# Designing a minibinder for a GCN5-related N-acetyltransferase

The target is a GCN5-related N-acetyltransferase from Cyanophyceae.

Target sequence: MVLTYQELFPHQDFSHLDSTVQQYLSSDTPLWWVKEEGENNKGGENAPPIACLWAGNAIDQISGNRHAHIFLLYVVPEHRRWGIGKALMHHLENWAGQRGDRQIGLQVFASNAPALNLYQQLGYQTQSLWMVKPLS

Starting binder: RFKIYESWLSLARYTDPDGRSYLIIVITVDAKDKEFSEEKFEIILEFFREYAKKNGEEPILIIVYRN

Folding the sequences together gives this model.
């Protein structure tokens, strides 16, 4: 079964974006994106992207140190088994390491098993939990 | 079989004299990559459309080419 944009966006955590917009007014944050190269697409320079990663900065509340934070990682469903998500994460990790970050942060819904599996394979660990109680 | 490209994203807010709110998304790309168009950023635009809808804002995309 191929996931759609609609399925993916219900799994996106928007809870920090208001803070992110306030924090990043007038500042630049990296947006990496991915295109498929040269295989079957001779007009390929205008081919649409198949993935992106948008990252910025956060403050570790324990240490006070600034570090990279992932705001969006998306790979189109047709290309998800190509290792693109892992490649983007490695690119971010190199970028963050080169600027001296001691960690990389992210938030992910617990229901997003594909993302959780990727992050766990890459060595990410749970720092805290955001918990809710539904009221009927 | 795939290549990673770099750009930079910044956000701003604007409220016009009629009280309408806009989320301004500025994507800066290296000038050597100037053949990129708005369609090439559709993934990130759809993400921001969902966010802007939640907040009653209209998204505006601006692409800037940097030397």
């Amino acid at each position: 079964m191929v996931l759609t944009y609609q399925e993916l966006f219900p799994h996106q955590d928007f809870s920090h974006l208001d803070s992110t917009v306030q924090q990043y007014l007038s500042s630049d944050t990296p947006l990496w994106w991915v295109k498929e190269e040269g295989e079957n697409n001779k007009g390929g320079e205008n081919a649409p992207p198949i993935a992106c990663l948008w990252a910025g900065n956060a403050i570790d509340q324990i240490s006070g140190n600034r570090h990279a934070h992932i705001f969006l990682l998306y790979v189109v469903p047709e290309h998800r088994r190509w290792g693109i998500g892992k490649a983007l994460m490695h690119h971010l990790e190199n970028w963050a390491g080169q600027r001296g970050d001691r960690q990389i942060g992210l938030q992910v819904f617990a229901s997003n098993a594909p993302a959780l599996n990727l992050y766990q394979q890459l060595g990410y660990q749970t720092q805290s939990l955001w918990m809710v109680k539904p009221l009927s | 079989r795939f290549k990673i490209y770099e750009s930079w994203l910044s956000l701003a807010r604007y409220t016009d004299p009629d009280g309408r709110s806009y989320l301004i998304i500025v994507i800066t790309v290296d000038a050597k990559d100037k053949e990129f168009s708005e369609e090439k950023f559709e993934i990130i635009l759809e993400f921001f459309r969902e966010y802007a809808k939640k907040n009653g804002e209209e998204p505006i995309l601006i692409i800037v080419y940097r030397n």

Every structure and effect described here is predicted, and none comes from a measurement.

## Round 1

The swaps p.Ser10Arg + p.Lys40Asp + p.Tyr51Trp go into the starting binder, the first baseline. Its Ser10 grazes target Ser27 and Asp28, its Lys40 rests against target Asn46 and Pro49, and its Tyr51 meets target Leu17, Asp18 and Val21, hydrogen-bonding to the aspartate.

Following these swaps, the binder is predicted to bind more strongly, and it becomes the baseline. Binder Arg10 and Asp40 form salt bridges with target Asp28 and Lys35, respectively, while binder Trp51 meets target Trp54 in a shifted pose. Complementary charges probably help, though no swap is tested alone.

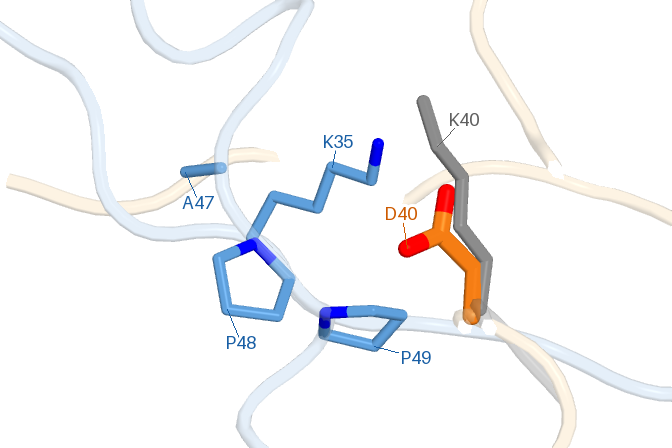
Binder p.Lys40Asp is overlaid on the new pose beside target Lys35 and Pro49, with the old side chain gray, the new one orange and target residues blue. Each close-up shows one of several predicted models, with close polar atoms joined by dashes; the text follows the consensus of the predictions, so the two can differ.

## Round 2

Before p.Arg1Leu + p.Ile44Arg + p.Ile62Met, binder Arg1 shares a backbone hydrogen bond with target Glu37, and binder Ile44 lies against target Leu31, Trp33 and Trp54. Binder Ile62 has no lasting contact.

Introducing these swaps greatly decreases predicted affinity, so the baseline stays. Binder Leu1 keeps the backbone bond, but Arg44 now lies against target Trp33, Cys52 and Tyr74. Placing a charge on this largely nonpolar surface is a likely cost.

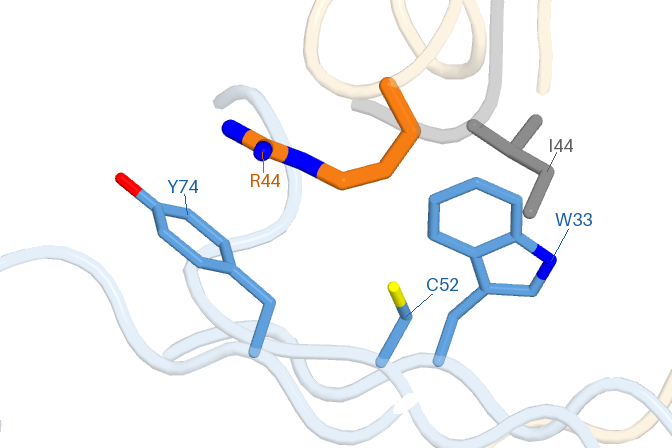
Binder p.Ile44Arg is shown with target Trp33, Cys52 and Tyr74.

## Round 3

This round tries p.Arg10Asp + p.Tyr14Ile + p.Ile63Thr. Of these binder residues, only Arg10 has a steady partner, target Asp28.

Once the swaps are made, the modelled binder grips more loosely than the baseline, and they are dropped. Binder Asp10 hydrogen-bonds to target Ser26 and Thr29, but the salt bridge goes, as does the backbone bonding of binder Leu11 to target Ser26. An acid probably sits poorly near target Asp28.

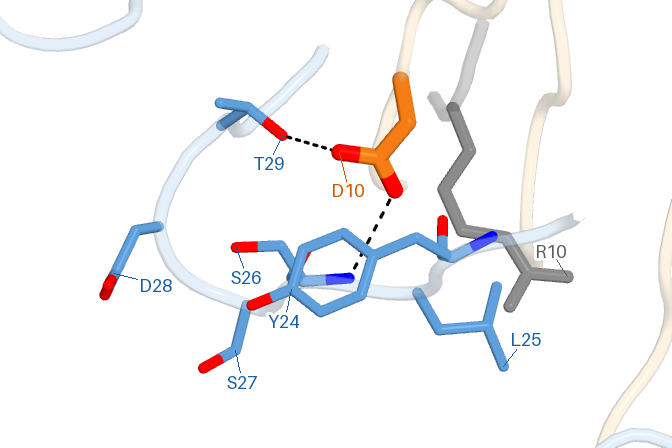
Binder p.Arg10Asp appears beside target Tyr24 through Thr29.

## Round 4

The swaps are p.Phe2Asp + p.Arg10Tyr + p.Leu61Trp. Binder Phe2 nestles among target Val34, Ile84 and Ala87, binder Arg10 pairs with target Asp28, and binder Leu61 has no regular partner.

The modelled interface after these swaps is plausibly far less stable, and the baseline stands. No reliable pose emerges, so contacts cannot explain the result. Putting a charge into a hydrophobic patch and removing a charge pair could both contribute.

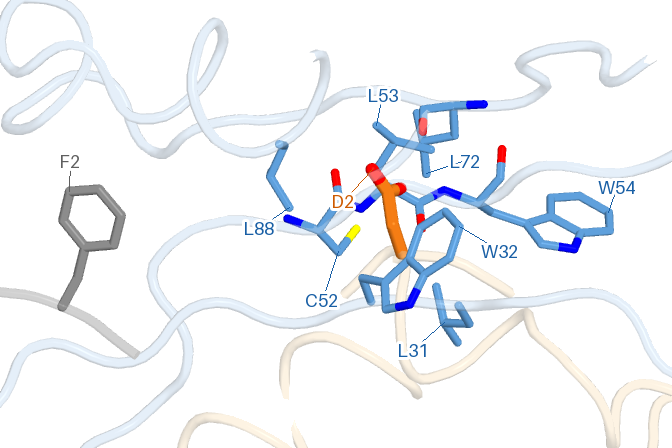
Binder p.Phe2Asp is laid onto the baseline pose, with target residues including Leu31, Trp32 and Leu88.

## Round 5

In p.Tyr14Phe + p.Glu38Phe + p.Phe47Trp, only binder Phe47 starts with steady contacts, at target Trp54 and Leu72.

These swaps are expected to leave affinity about intact, and they are not kept. Binder Trp47 settles against target Pro49 through Cys52, Tyr74 and Val76, while binder Phe14 and Phe38 reach target Val21 and Gln6. Losses elsewhere, such as binder Ile43 leaving target Tyr74, may offset the new packing.

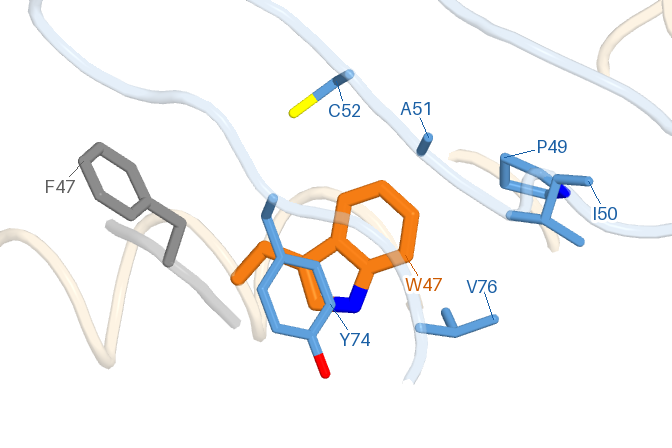
Binder p.Phe47Trp is shown with target Pro49 through Cys52, Tyr74 and Val76.

## Round 6

The swaps p.Tyr5Lys + p.Ser7Tyr + p.Leu11Thr all fall in the binder's first strand. The old residues pair backbones with target Trp33, Leu31 and Ser26, respectively, and binder Leu11 also touches target Trp54.

Following these swaps, predicted binding is about as strong as before, and the baseline is retained. The backbone pairing survives, and binder Thr11 still reaches target Trp54. Reliance on main-chain bonds probably explains the tolerance.

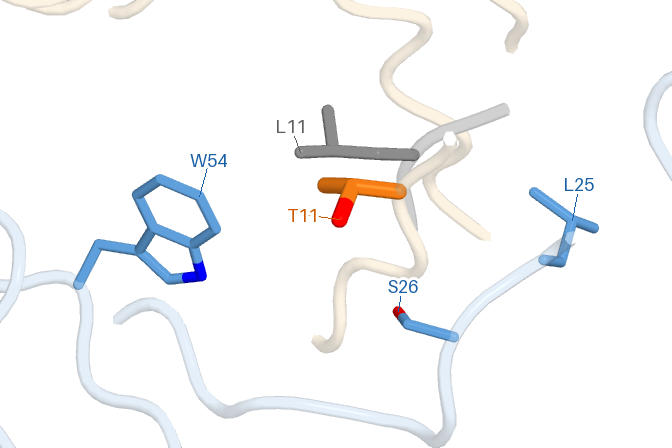
Binder p.Leu11Thr appears with target Leu25, Ser26 and Trp54.

## Round 7

Next comes p.Leu9Gln + p.Ile24Tyr + p.Ile44Trp. Binder Leu9, in the first strand, and Ile44, in the helix, both touch target Leu31 and Trp54. Binder Ile24 has no lasting contact.

Introducing the swaps decreases computed affinity, and they are discarded. Binder Gln9 adds a hydrogen bond to target Thr29 but leaves target Leu31, while binder Trp44 lacks isoleucine's contact with target Trp33. Added polarity and bulk may both disturb this hydrophobic cluster.

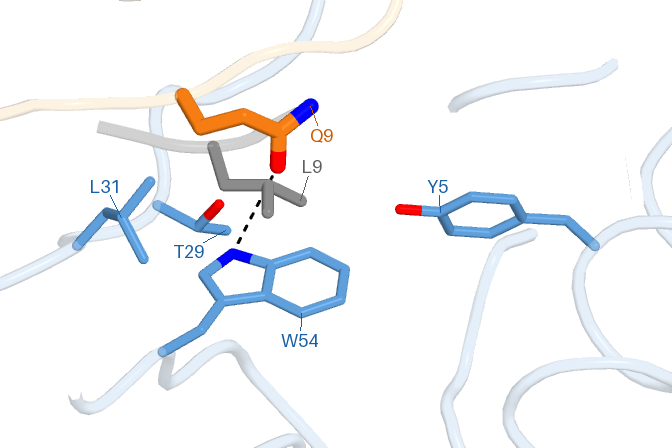
Binder p.Leu9Gln is shown with target Thr29, Leu31 and Trp54.

## Round 8

Before p.Arg1His + p.Ser7Ala + p.Pro59Val, binder Arg1 bonds to the backbone of target Glu37, and binder Ser7 hydrogen-bonds to target Leu31 and Trp33. Binder Pro59 has no steady partner.

With the swaps made, the binder is predicted to grip about as tightly as the baseline, which stays. Both positions keep their backbone pairing, and binder Ala7 rests against target Leu31 and Trp33. Its methyl group may compensate for the lost hydroxyl bonds.

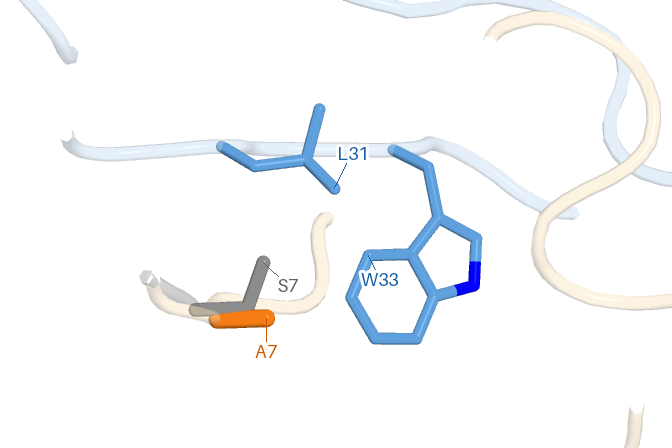
Binder p.Ser7Ala appears beside target Leu31 and Trp33.

## Round 9

The swaps are p.Phe2Ile + p.Glu35Asp + p.Arg66Leu. Binder Phe2 covers target Val34, Ile84 and Ala87, binder Glu35 touches target Glu45, and binder Arg66 skims target Asp28.

The modelled interface is plausibly as stable as before, and the baseline is unchanged. Binder Ile2 retains only target Val34, and binder Asp35 makes a backbone hydrogen bond to target Lys35. Binder Arg10 loses its salt bridge, which suggests that bond is not indispensable. The contacts do not explain why these losses cost so little.

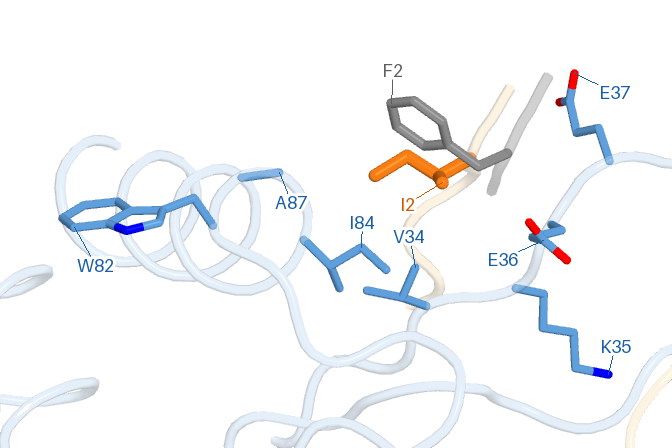
Binder p.Phe2Ile is shown with target Val34, Trp82, Ile84 and Ala87.

## Round 10

This round tries p.Arg10Phe + p.Leu11Glu + p.Glu58Ile. Binder Arg10 pairs with target Asp28, binder Leu11 engages target Ser26 and Trp54, and binder Glu58 has no regular contact.

The swaps are expected to lower affinity and are dropped. Binder Phe10 moves to target Tyr24, and binder Ile58 reaches target Phe9. Binder Glu11 stays on target Trp54 but loses its bonds to target Ser26. A poorer fit along this target loop is a likely cause.

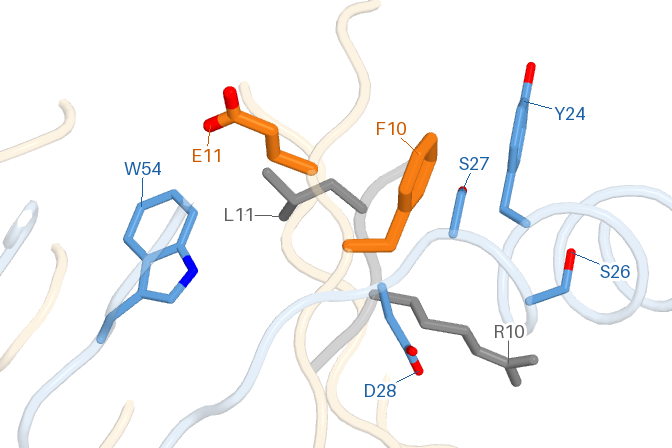
Binder p.Arg10Phe + p.Leu11Glu appears with target Tyr24, Ser26, Asp28 and Trp54.

## Round 11

In p.Lys3Arg + p.Trp8Met + p.Glu35Asp, the outgoing binder residues lie against target Glu37, Asp28 and Glu45, respectively.

Following these swaps, the modelled binder binds about as strongly as before, so the baseline holds. Binder Arg3 and Met8 keep the same partners, while binder Asp35 only brushes target Lys35 and Asn46. The preserved strand contacts probably account for the neutral result.

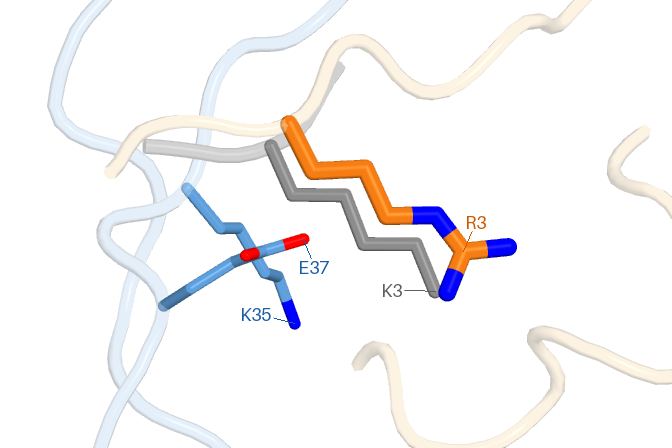
Binder p.Lys3Arg is shown with target Lys35 and Glu37.

## Round 12

The swaps are p.Ile44Thr + p.Pro59Leu + p.Ile63Ala. Binder Ile44 sits on target Leu31, Trp33 and Trp54, while binder Pro59 and Ile63, in the third strand, lack steady contacts.

Introducing them decreases predicted affinity, and they are set aside. Binder Thr44 merely grazes target Pro49, and binder Phe41 loses target Trp33. Threonine is probably too small and polar here, though the other swaps could affect the binder's own fold.

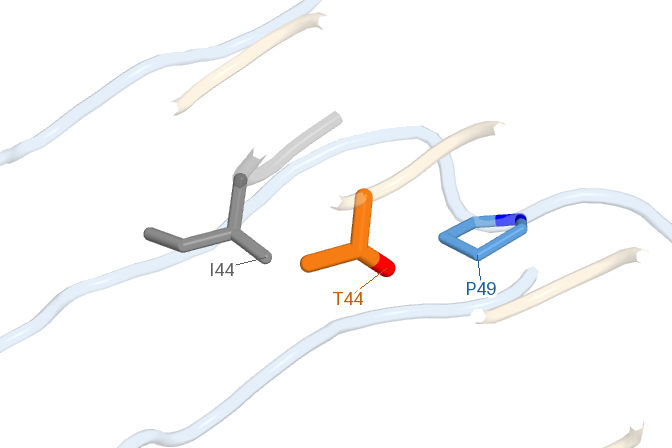
Binder p.Ile44Thr appears with target Pro49.

## Round 13

Before p.Ile4Asn + p.Arg10His + p.Ile44Tyr, binder Ile4 touches target Trp32 and His91, binder Arg10 pairs with target Asp28, and binder Ile44 meets target Leu31, Trp33 and Trp54.

The computed interface after these swaps is plausibly much less stable, and the baseline remains. The variant cannot be placed with confidence, so its contacts are unknown. Disturbing two hydrophobic sites and a charge pair together is a possible reason.

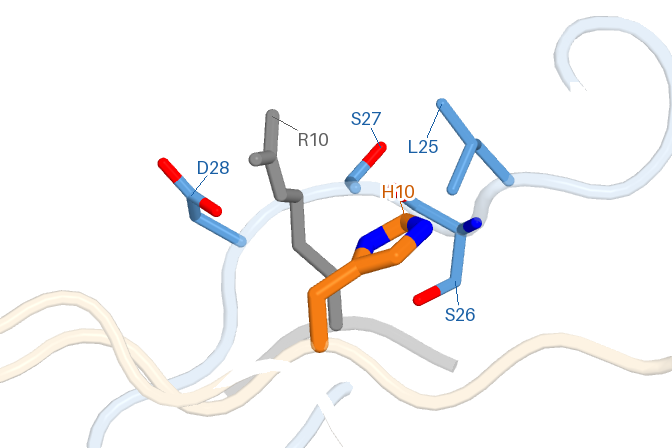
Binder p.Arg10His is laid onto the baseline pose beside target Leu25 through Asp28.

## Round 14

Next comes p.Arg10Tyr + p.Leu11Gln + p.Ile43Val. Binder Arg10 engages target Asp28, binder Leu11 meets target Ser26 and Trp54, and binder Ile43 touches target Tyr74.

Once these swaps are made, the binder is predicted to grip far more loosely than the baseline, and they are rejected. Binder Tyr10 turns to target Tyr24, binder Gln11 keeps only target Trp54, and binder Val43 meets target Pro49. As in round 10, losing the polar bonds to the target loop probably contributes.

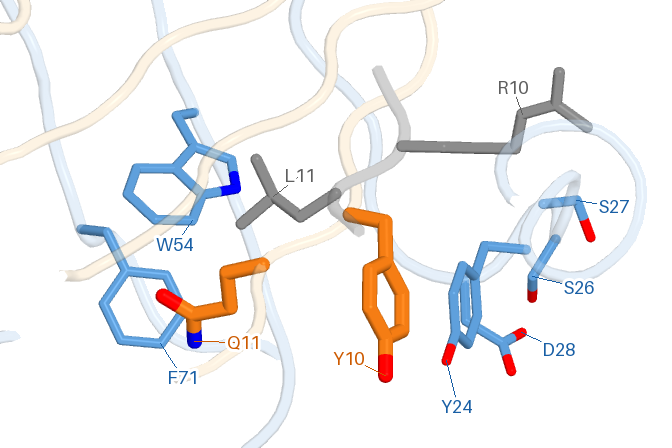
Binder p.Arg10Tyr + p.Leu11Gln is shown with target Tyr24, Ser26, Asp28 and Trp54.

## Round 15

The swaps are p.Lys3Tyr + p.Ile4Leu + p.Glu35Phe. Binder Lys3 lies against target Glu37, binder Ile4 against target Trp32 and His91, and binder Glu35 against target Glu45.

This set is expected to lower affinity and is not kept. All those contacts persist, so they offer little explanation. Losing a positive charge near target Glu37, or leucine's weaker preference for strands, might matter.

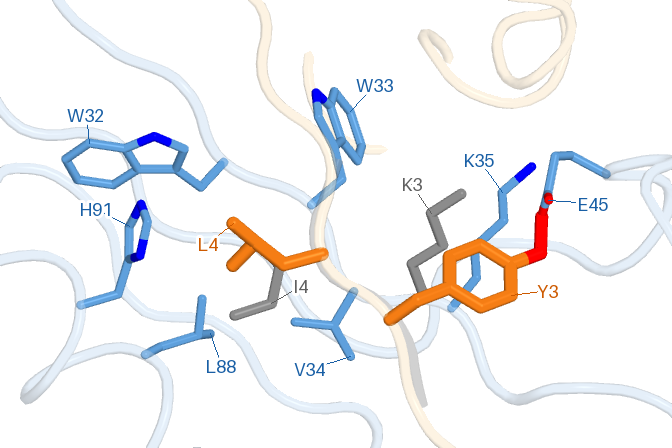
Binder p.Lys3Tyr + p.Ile4Leu appears with target Trp32 through Lys35, Leu88 and His91.

## Round 16

The set p.Asp40Lys + p.Trp51Tyr + p.Leu61Ile restores two starting residues. Binder Asp40 forms a salt bridge with target Lys35, binder Trp51 touches target Trp54, and binder Leu61 has no steady partner.

Following these swaps, predicted binding is weaker, and the baseline stays. Binder Lys40 trades the salt bridge for a hydrogen bond to target Asn46, and binder Tyr51 returns to target Asp18 and Val21. Since binder Arg10 remains, this suggests that Asp40, Trp51 or both contribute to the gain in round 1.

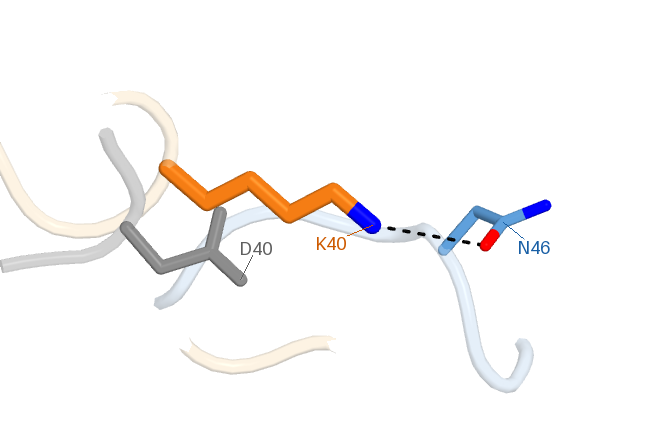
Binder p.Asp40Lys is shown with target Asn46.

## Round 17

This round tries p.Phe36Val + p.Ser37Asp + p.Glu50Lys. Binder Phe36, in the loop before the helix, rests on target Trp33 and Lys35. Binder Ser37 and Glu50 have no lasting contacts.

Introducing the swaps increases predicted affinity, and the variant becomes the baseline. Binder Val36 keeps target Trp33, while binder Asp37 and Lys50 find no steady partners. Elsewhere, binder Arg1 gains target Trp82, and binder Ile4 gains target Ala87 and Leu88. Better seating of the first strand may help, but contacts at the swapped positions do not explain the gain.

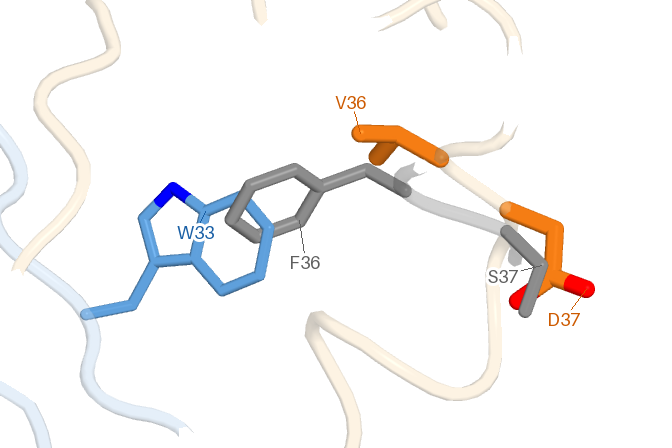
Binder p.Phe36Val + p.Ser37Asp appears with target Trp33.

## The resulting design

The best design comes from round 17 and is predicted to bind far better than the start. It carries p.Ser10Arg + p.Phe36Val + p.Ser37Asp + p.Lys40Asp + p.Glu50Lys + p.Tyr51Trp.

Final binder: RFKIYESWLRLARYTDPDGRSYLIIVITVDAKDKEVDEEDFEIILEFFRKWAKKNGEEPILIIVYRN

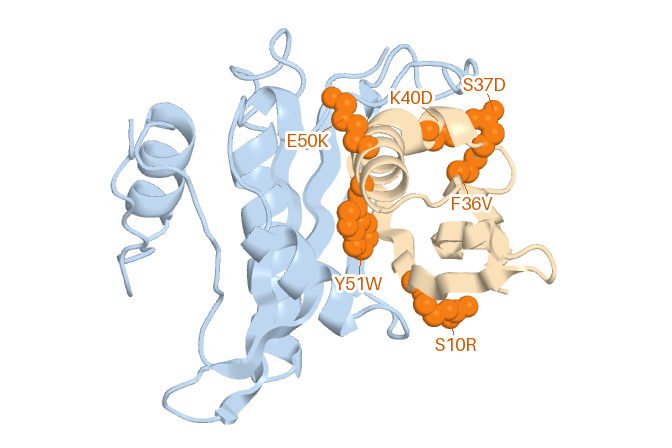
The final complex shows the target in pale blue and the binder in pale orange, with side chains that differ from the start as orange spheres.

## What this target wants

The predictions favor a binder strand whose backbone, at positions 1, 3, 5, 7 and 9, pairs along target Thr29 to Glu37. Side chains at binder positions 5, 7 and 8 tolerate some change.

They also favor hydrophobic side chains on both faces of that pairing. On one, binder Phe2 and Ile4 cover target Trp32, Val34 and the neighboring helix, with isoleucine tolerated at position 2. On the other, binder Leu9, Leu11, Phe41, Ile44 and Phe48 cover target Leu31, Trp33 and Trp54. At the edges, the preferred design places binder Arg10 by target Asp28 and binder Asp40 by target Lys35, while its Trp51 ends up on target Val21, hydrogen-bonded to target Asp18.

Every variant that replaces binder Arg10 or Ile44 is predicted to bind more weakly, as are those with a polar residue at binder position 2, 4 or 9. Because swaps always come in groups, individual blame is uncertain, but the predictions favor avoiding those changes and keeping a medium-sized aliphatic side chain at position 44.